Client: The target is a plasmid stabilization system protein from Planctomycetota: MDERPFWFHPDASAEVLVAHDRYGEVTFKLAERFQDELERSRQTITRGPQVWPEYLYGTQRYLLKGFPYFIVYRAVPDRIEIIAVAHERQRPGYWADRTVS

The starting binder is a nanobody, numbered sequentially along its chain: QVKLEESGGGLVQAGGSLRLSCAASERRFNVMNSAWFRQAPGAEREFVAVIHWLGSSTYYADSVKGRFTISRDNAKVTVYLQMNNLKREDTAVYFCAVSLVNNPILKPEDYDYWGQGTQVTVSS

The predicted pose of the binder on its target:
């Protein structure tokens, strides 16, 4: 069982804040549902981080249910690094510079 | 920016309990990590407890573990510190703080927004 904690790249944290704010401008309940889906996704990824599709630059991706976002992550020995919380319409790999430090 | 307001401090007898609240002005608080720090007279600000917004994992300073509980209520945009079995050494100004980043954040410099503090005084 994988017990590695999530570690967010600062820009990925910012993307969560922006998305959460945008949904909250629609309704508080929608922002809450977005946050709940992120938590469900965390639980699912933690259960088996290796099982989700390979993606660009040595990452994997996990699609949020009911939202046009996916989590870009990579599992390293001591943590699961969240590289991006990306909107489906953004250019693939726009977060590439986050993977080299 | 996030404005934070602590409440619930006061004078309490040793062995007693208090519950501190930290209310935030903006819903984005709900996706930030929240912590309590404290500062006793003549001492540096020290870490007390943190709750991570994702997964709700918590971490406590050894001096308060088992006696203090950090929790959050996203509907009220509020984080709490339940302090039980209070001791004289718990006397301090208690500060609420939040961070935009999710990595280990046990140092004051890792926090982006701070409340003004609420006094807790534990008498014999």
């Amino acid at each position: 069982m994988d017990e590695r904690p999530f570690w967010f790249h600062p820009d990925a944290s910012a993307e969560v804040l922006v998305a959460h704010d945008r949904y909250g401008e629609v309704t508080f309940k929608l922002a809450e549902r977005f946050q709940d889906e992120l938590e469900r996704s965390r639980q699912t990824i933690t259960r088996g981080p290796q099982v989700w599709p390979e993606y660009l630059y040595g990452t994997q991706r996990y699609l949020l249910k009911g939202f046009p976002y996916f989590i870009v992550y990579r599992a390293v020995p001591d943590r699961i690094e969240i590289i991006a919380v990306a909107h489906e319409r953004q250019r693939p790999g726009y977060w590439a510079d986050r993977t080299v430090s | 920016q996030v404005k934070l307001e602590e409440s619930g401090g006061g004078l309490v007898q040793a062995g007693g309990s208090l519950r501190l609240s930290c209310a935030a002005s903006e819903r984005r608080f709900n996706v930030m990590n929240s912590a309590w720090f404290r500062q006793a007279p003549g001492a540096e600000r020290e870490f007390v407890a943190v709750i991570h917004w994702l997964g709700s994992s918590t971490y406590y300073a050894d001096s308060v573990k088992g006696r203090f509980t950090i929790s959050r209520d996203n509907a009220k945009v509020t984080v709490y510190l339940q302090m039980n079995n209070l001791k004289r050494e718990d006397t301090a100004v208690y500060f609420c703080a939040v961070s935009l980043v999710n990595n280990p954040i046990l140092k004051p410099e890792d926090y982006d927004y701070w409340g003004q503090g609420t006094q807790v005084t534990v008498s014999s």

Consultant: All the structures and binding outcomes here are computed predictions, not measurements.

Client: In the binder's CDR1, R27 rests against target F28, and R28 forms a salt bridge with target D21. What does R27E+R28K do?

Consultant: It is predicted to diminish binding sharply, and no reliable complex emerges. Glutamate may be a poor neighbor for an aromatic ring, and lysine may not reproduce arginine's reach, but the two effects cannot be separated.

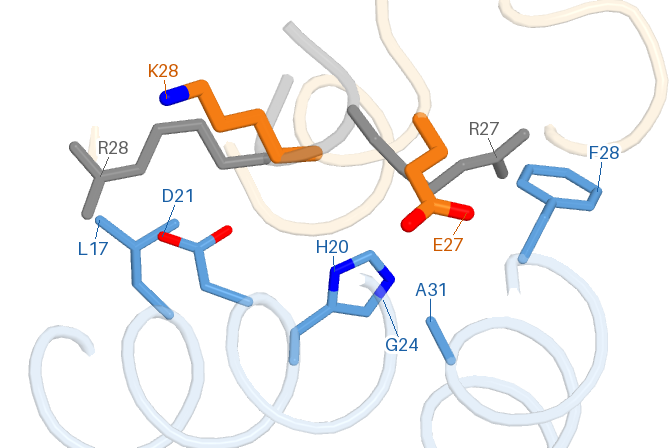
R27E+R28K near target H20, D21 and F28, with old side chains gray, new ones orange and target residues blue. These views use one predicted model apiece and draw its polar contacts as dashes; the discussion ignores those that don't recur across predictions.

Client: What about R28F alone, replacing the partner of target D21?

Consultant: That design ranks far lower, without a dependable binding pose. Phenylalanine cannot pair with a carboxylate, so the missing salt bridge is a likely cause.

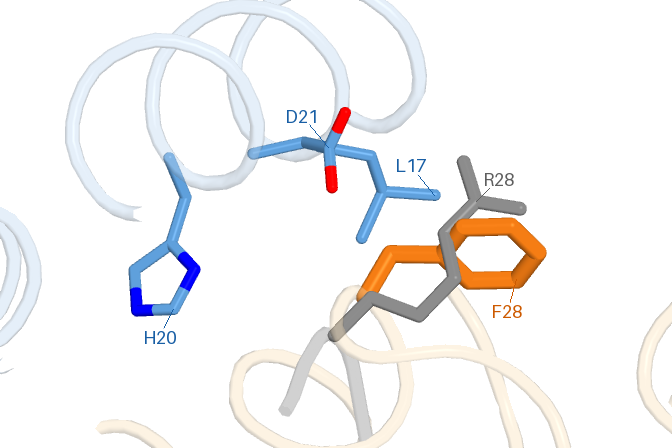
R28F beside target L17, H20 and D21.

Client: In CDR3, N102 touches target F8 and hydrogen-bonds to target S13. How does N102W fare?

Consultant: The calculation disfavors it. Tryptophan lies against target W7 and F8, but the bond to S13 disappears. This spot may suit a small polar group better than a bulky ring.

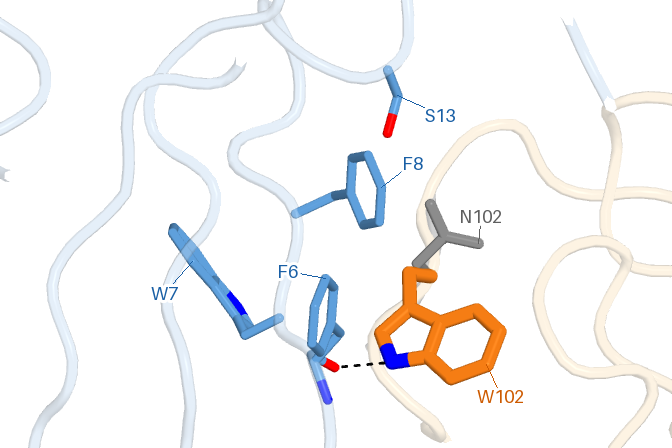
N102W with target W7, F8 and S13.

Client: G55 in CDR2 makes a backbone hydrogen bond to target E39. What happens with G55L?

Consultant: It is predicted to bind much more weakly, and its placement is uncertain. A side chain could crowd the target helix or prevent a backbone turn that glycine makes easily.

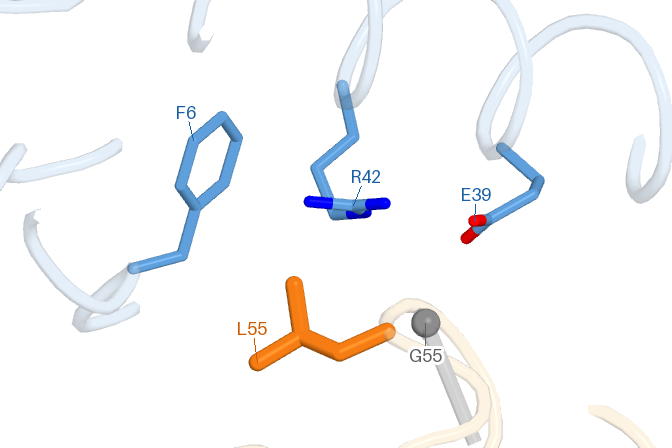
G55L near target F6, E39 and R42.

Client: Binder N30 also uses a backbone hydrogen bond, to target Q35. And N30F?

Consultant: It is strongly disfavored, with no trustworthy pose to inspect. Phenylalanine keeps the backbone atoms, so I suspect its bulk disturbs how the loop sits.

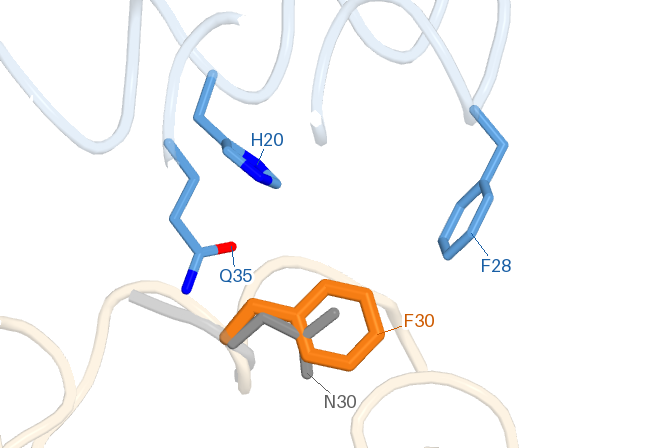
N30F near target H20, F28 and Q35.

Client: Suppose R27, which leans on target F28, changes through R27I.

Consultant: That is predicted to boost binding, and the design becomes the parent. Isoleucine keeps the contact with target F28 and adds one with H20. A compact hydrocarbon probably fits against these rings better than a long, charged chain.

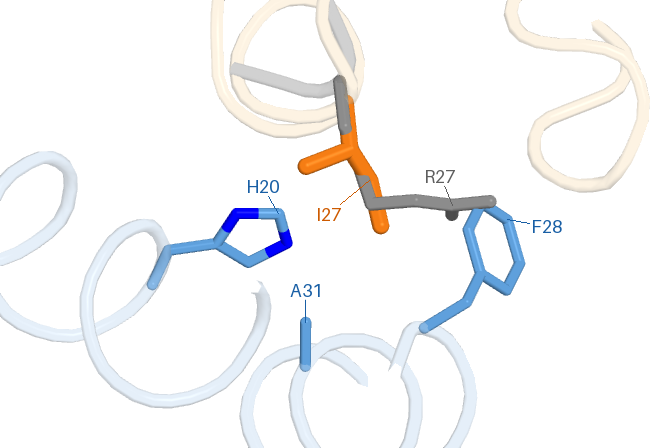
R27I with target H20, F28 and A31.

Client: On that parent, how does G55I do at the glycine bonded to target E39?

Consultant: It ranks far lower and has no convincing docked arrangement. Isoleucine branches close to the backbone, so it could cause the same crowding or strain as leucine.

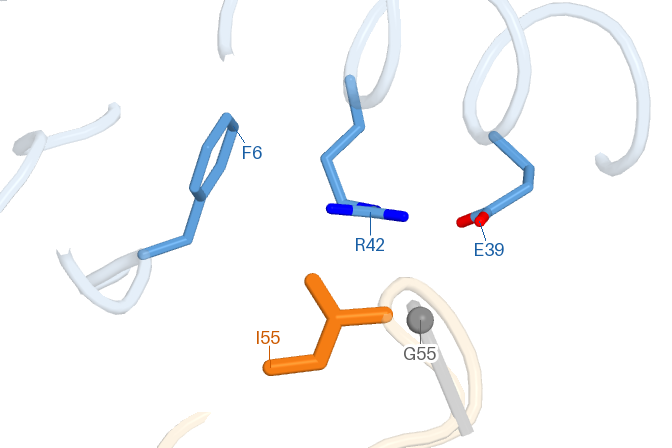
G55I beside target F6, E39 and R42.

Client: And N30K, where the binder's backbone meets target Q35?

Consultant: Predicted binding falls steeply, leaving the pose unresolved. With both a ring and a flexible cation faring badly, asparagine's small polar side chain may be helping to shape CDR1.

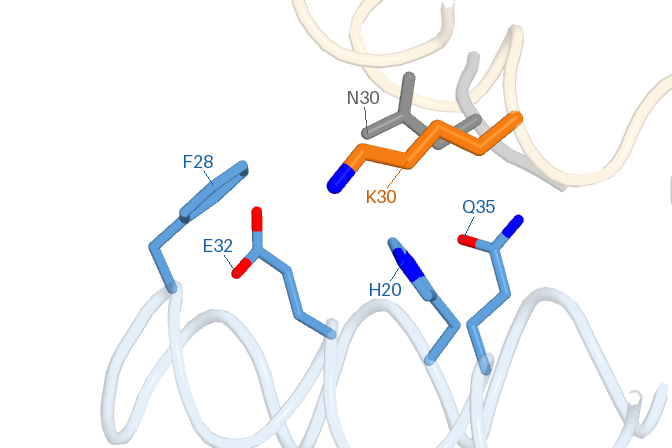
N30K near target F28, E32 and Q35.

Client: I27 now sits against target H20 and F28. What is the outcome of I27E?

Consultant: The calculation strongly disfavors it and settles on no credible complex. Burying a carboxylate against this largely nonpolar patch would be costly. That could also account for some of the loss with R27E+R28K.

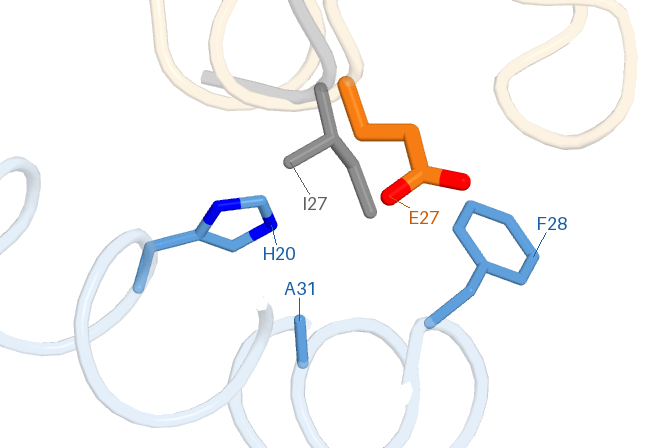
I27E with target H20, F28 and A31.

Client: Take I27Y+N102T. In the parent, I27 touches target H20 and F28, while N102 touches target F8.

Consultant: The pair is predicted to bind far more weakly. Tyrosine keeps target H20 but trades F28 for A31, and threonine still meets F8. The larger ring may not fit isoleucine's place, although threonine could share the blame.

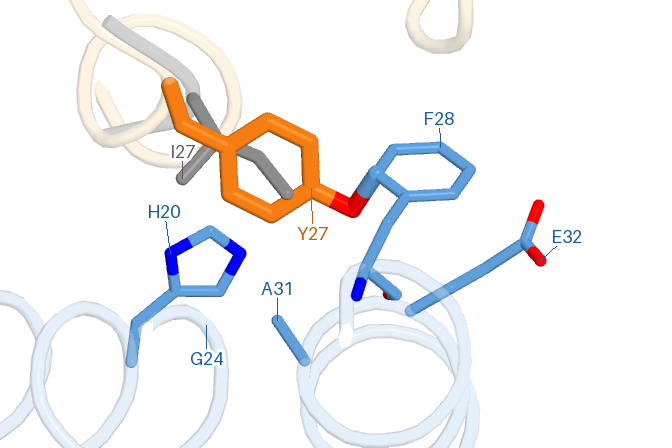
I27Y, one of the two substitutions, near target H20, F28 and A31.

Client: In CDR3, L100 contacts target L17 and makes a backbone hydrogen bond to target S13, and N102 lies against target F8. What about L100A+N102D?

Consultant: This design ranks higher and takes over as the parent. Alanine gives up L17 but keeps the bond to S13. Aspartate still touches F8 and gains a hydrogen bond to its backbone, plausibly anchoring the loop to the target strand. This comparison alone cannot divide the credit.

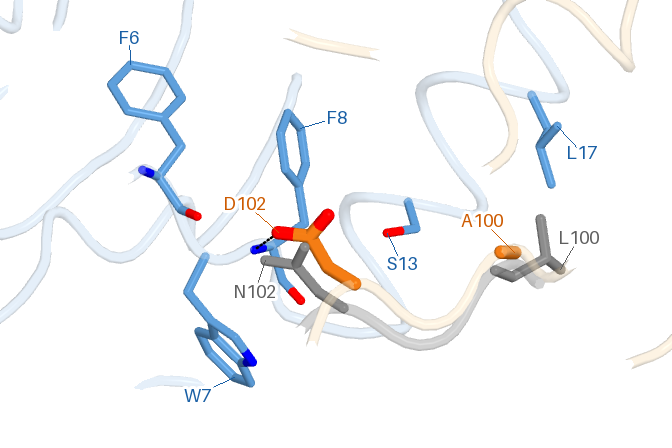
L100A+N102D with target F8, S13 and L17.

Client: A100 holds that backbone bond to target S13. What if A100L restores the leucine while D102 stays?

Consultant: The reversal is predicted to diminish binding. Leucine regains target L17, but the bond to S13 goes, as do D102's bond to the target F8 backbone and binder R28's contact with L17. So alanine does contribute alongside D102, probably by letting the loop settle close enough for both hydrogen bonds.

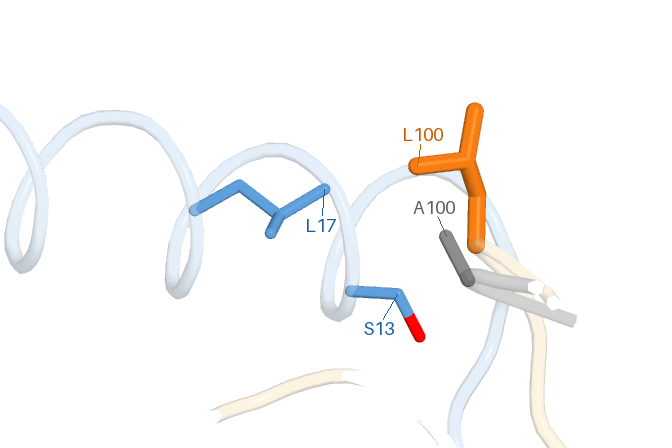
A100L beside target S13 and L17.

Client: Binder V31 nestles among target V16, H20 and Q35. How does V31L compare?

Consultant: It ranks far below the parent, with no well-defined pose. Leucine is only one carbon larger and branches differently, which suggests a snug site with little spare room.

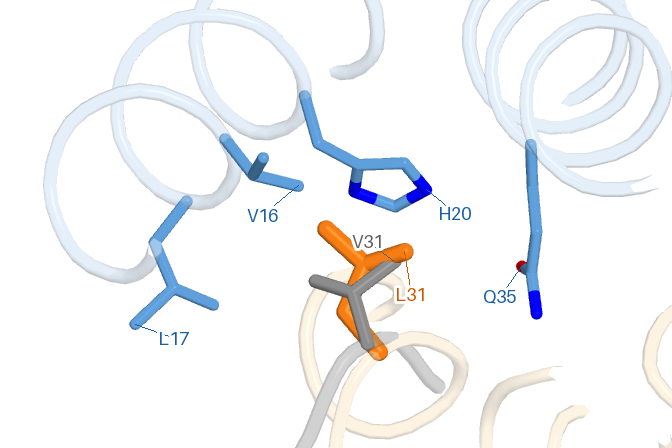
V31L among target V16, L17, H20 and Q35.

Client: L54 in CDR2 reaches target F6, F8, L38, E39 and R42. What does L54I do?

Consultant: It is favored by the calculation, so it is carried forward in the new parent. Isoleucine touches the same residues, so the contacts do not explain the gain. Its shape may fit this mostly hydrophobic pocket between strand and helix more closely.

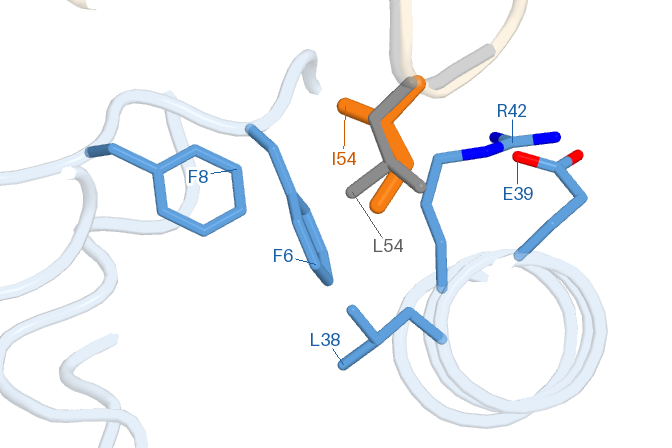
L54I among target F6, F8, L38, E39 and R42.

Client: Consider V31H+W53H. V31 meets target V16, H20 and Q35, and W53 covers target F8, V16, Q35 and L38.

Consultant: Together they are predicted to diminish binding greatly, and the pose becomes unreliable. Histidine is bulkier than valine, smaller than tryptophan and more polar than both. Either substitution could spoil the hydrophobic packing.

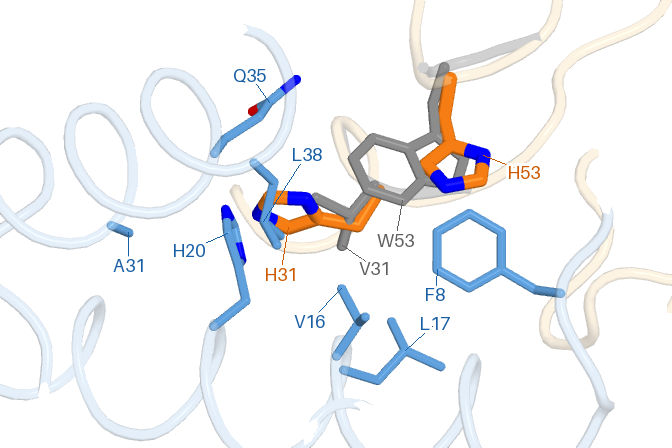
V31H+W53H overlaid on the earlier design's pose, near target V16, H20, Q35 and L38.

Client: How about G55H, again at the backbone link to target E39?

Consultant: It is heavily disfavored, and the binder finds no clear placement. A polar ring fares like the aliphatic side chains, pointing to a need for glycine's size or flexibility.

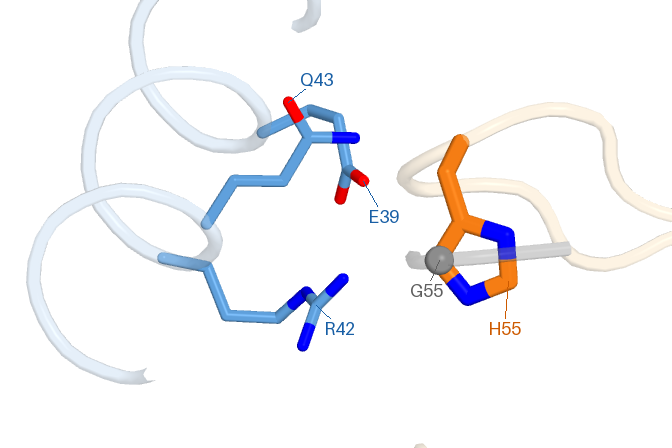
G55H near target E39, R42 and Q43.

Client: What comes of I27V+R28Y? I27 contacts target H20 and F28, while R28 touches target L17 and pairs with D21.

Consultant: The design is predicted to bind much more weakly, with no pose firm enough to interpret. Tyrosine cannot make the salt bridge, which seems the likelier problem given R28F. Valine's own effect remains unknown.

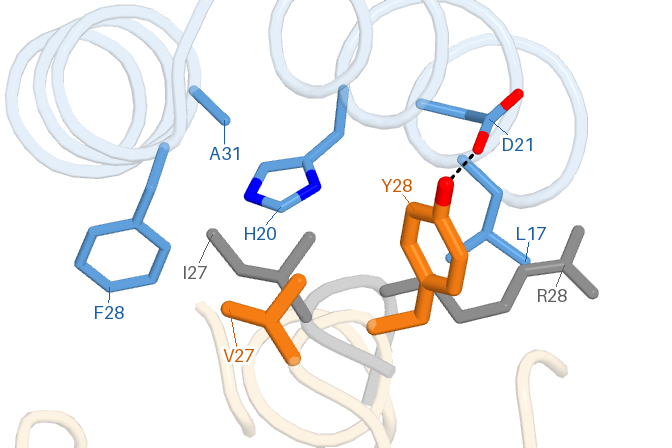
I27V+R28Y near target L17, H20, D21 and F28.

Client: And I54F, in the pocket lined by target F6, F8, L38, E39 and R42?

Consultant: It ranks about level with the parent, which is retained. Phenylalanine keeps those contacts except E39. Binder G55 also loses its bond to E39, W53 its contact with target Q35, and D102 its contact with target W7. Packing by the larger ring may offset these losses.

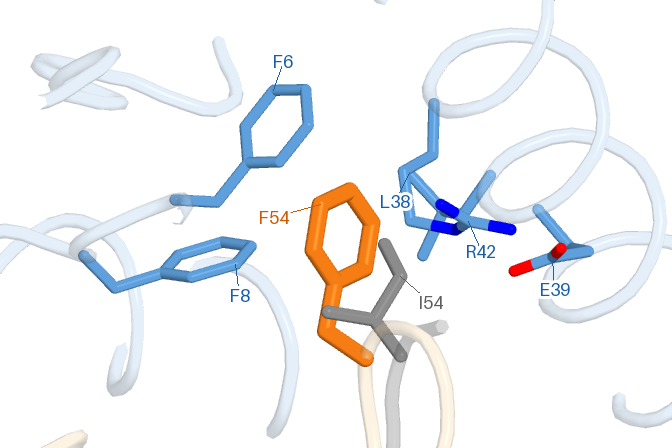
I54F with target F6, F8, L38, E39 and R42.

Client: What about R28F+N103L? R28 lies against target L17 and forms the D21 salt bridge, while N103 in CDR3 only grazes target W7.

Consultant: The combination ranks far lower. The new phenylalanine touches L17 and D21 without the charge pairing, and leucine rests on W7. Binder V31 gains target L17, while I54 loses target L38. The lost salt bridge is the likeliest cause, since R28F also fares badly alone, so leucine cannot be judged separately.

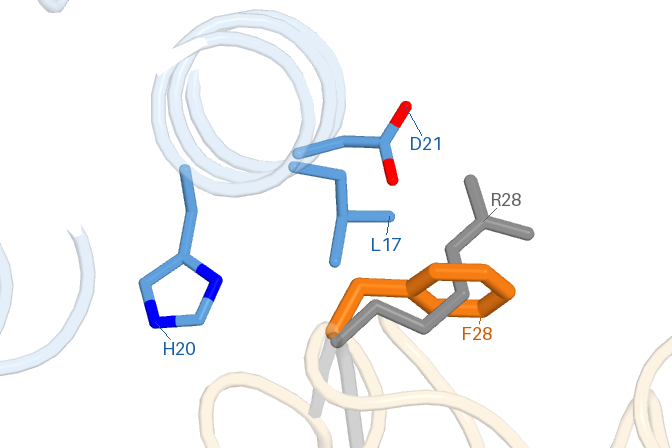
R28F, one of the two substitutions, beside target L17, H20 and D21.

Client: Which design is best overall?

Consultant: The one carrying R27I+L54I+L100A+N102D. It ranks far higher than the start, and its interface is predicted with confidence.

Its sequence is: QVKLEESGGGLVQAGGSLRLSCAASEIRFNVMNSAWFRQAPGAEREFVAVIHWIGSSTYYADSVKGRFTISRDNAKVTVYLQMNNLKREDTAVYFCAVSAVDNPILKPEDYDYWGQGTQVTVSS

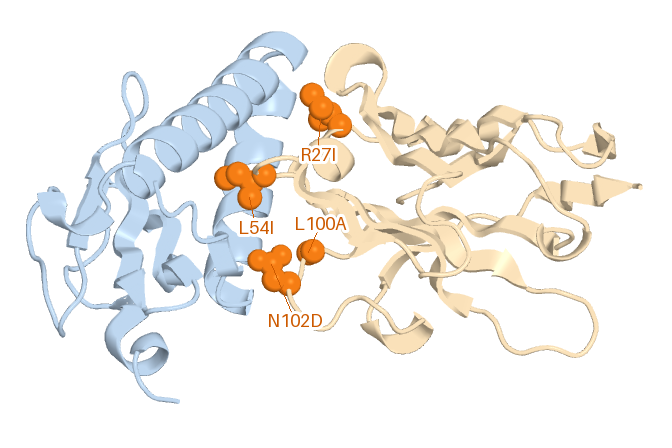
The final complex, with the target pale blue, the binder pale orange and side chains that differ from the start shown as orange spheres.

Client: So what does this target want from a binder?

Consultant: The predictions favor closely fitted hydrophobic side chains with a few polar anchors. In CDR1, that means isoleucine at 27 against target H20 and F28, and arginine at 28 to pair with target D21. N30 bonds through its backbone to target Q35, V31 fits against target V16 and H20, and M32, never varied, covers target L17.

In CDR2, W53 spans target F8, V16, Q35 and L38. Position 54 suits a hydrophobic residue, with isoleucine ahead of leucine and phenylalanine about equal to isoleucine, while 55 favors glycine. In CDR3, the preference is for a small alanine at 100 together with aspartate at 102, hydrogen-bonded to target S13 and the F8 backbone, respectively.

The calculations argue against a negative charge at binder position 27, an aromatic replacement for R28, larger residues at 30 and 31, and a side chain at 55. They also disfavor tryptophan at 102 and, alongside D102, leucine at 100, where added hydrophobic contact comes at the expense of hydrogen bonds.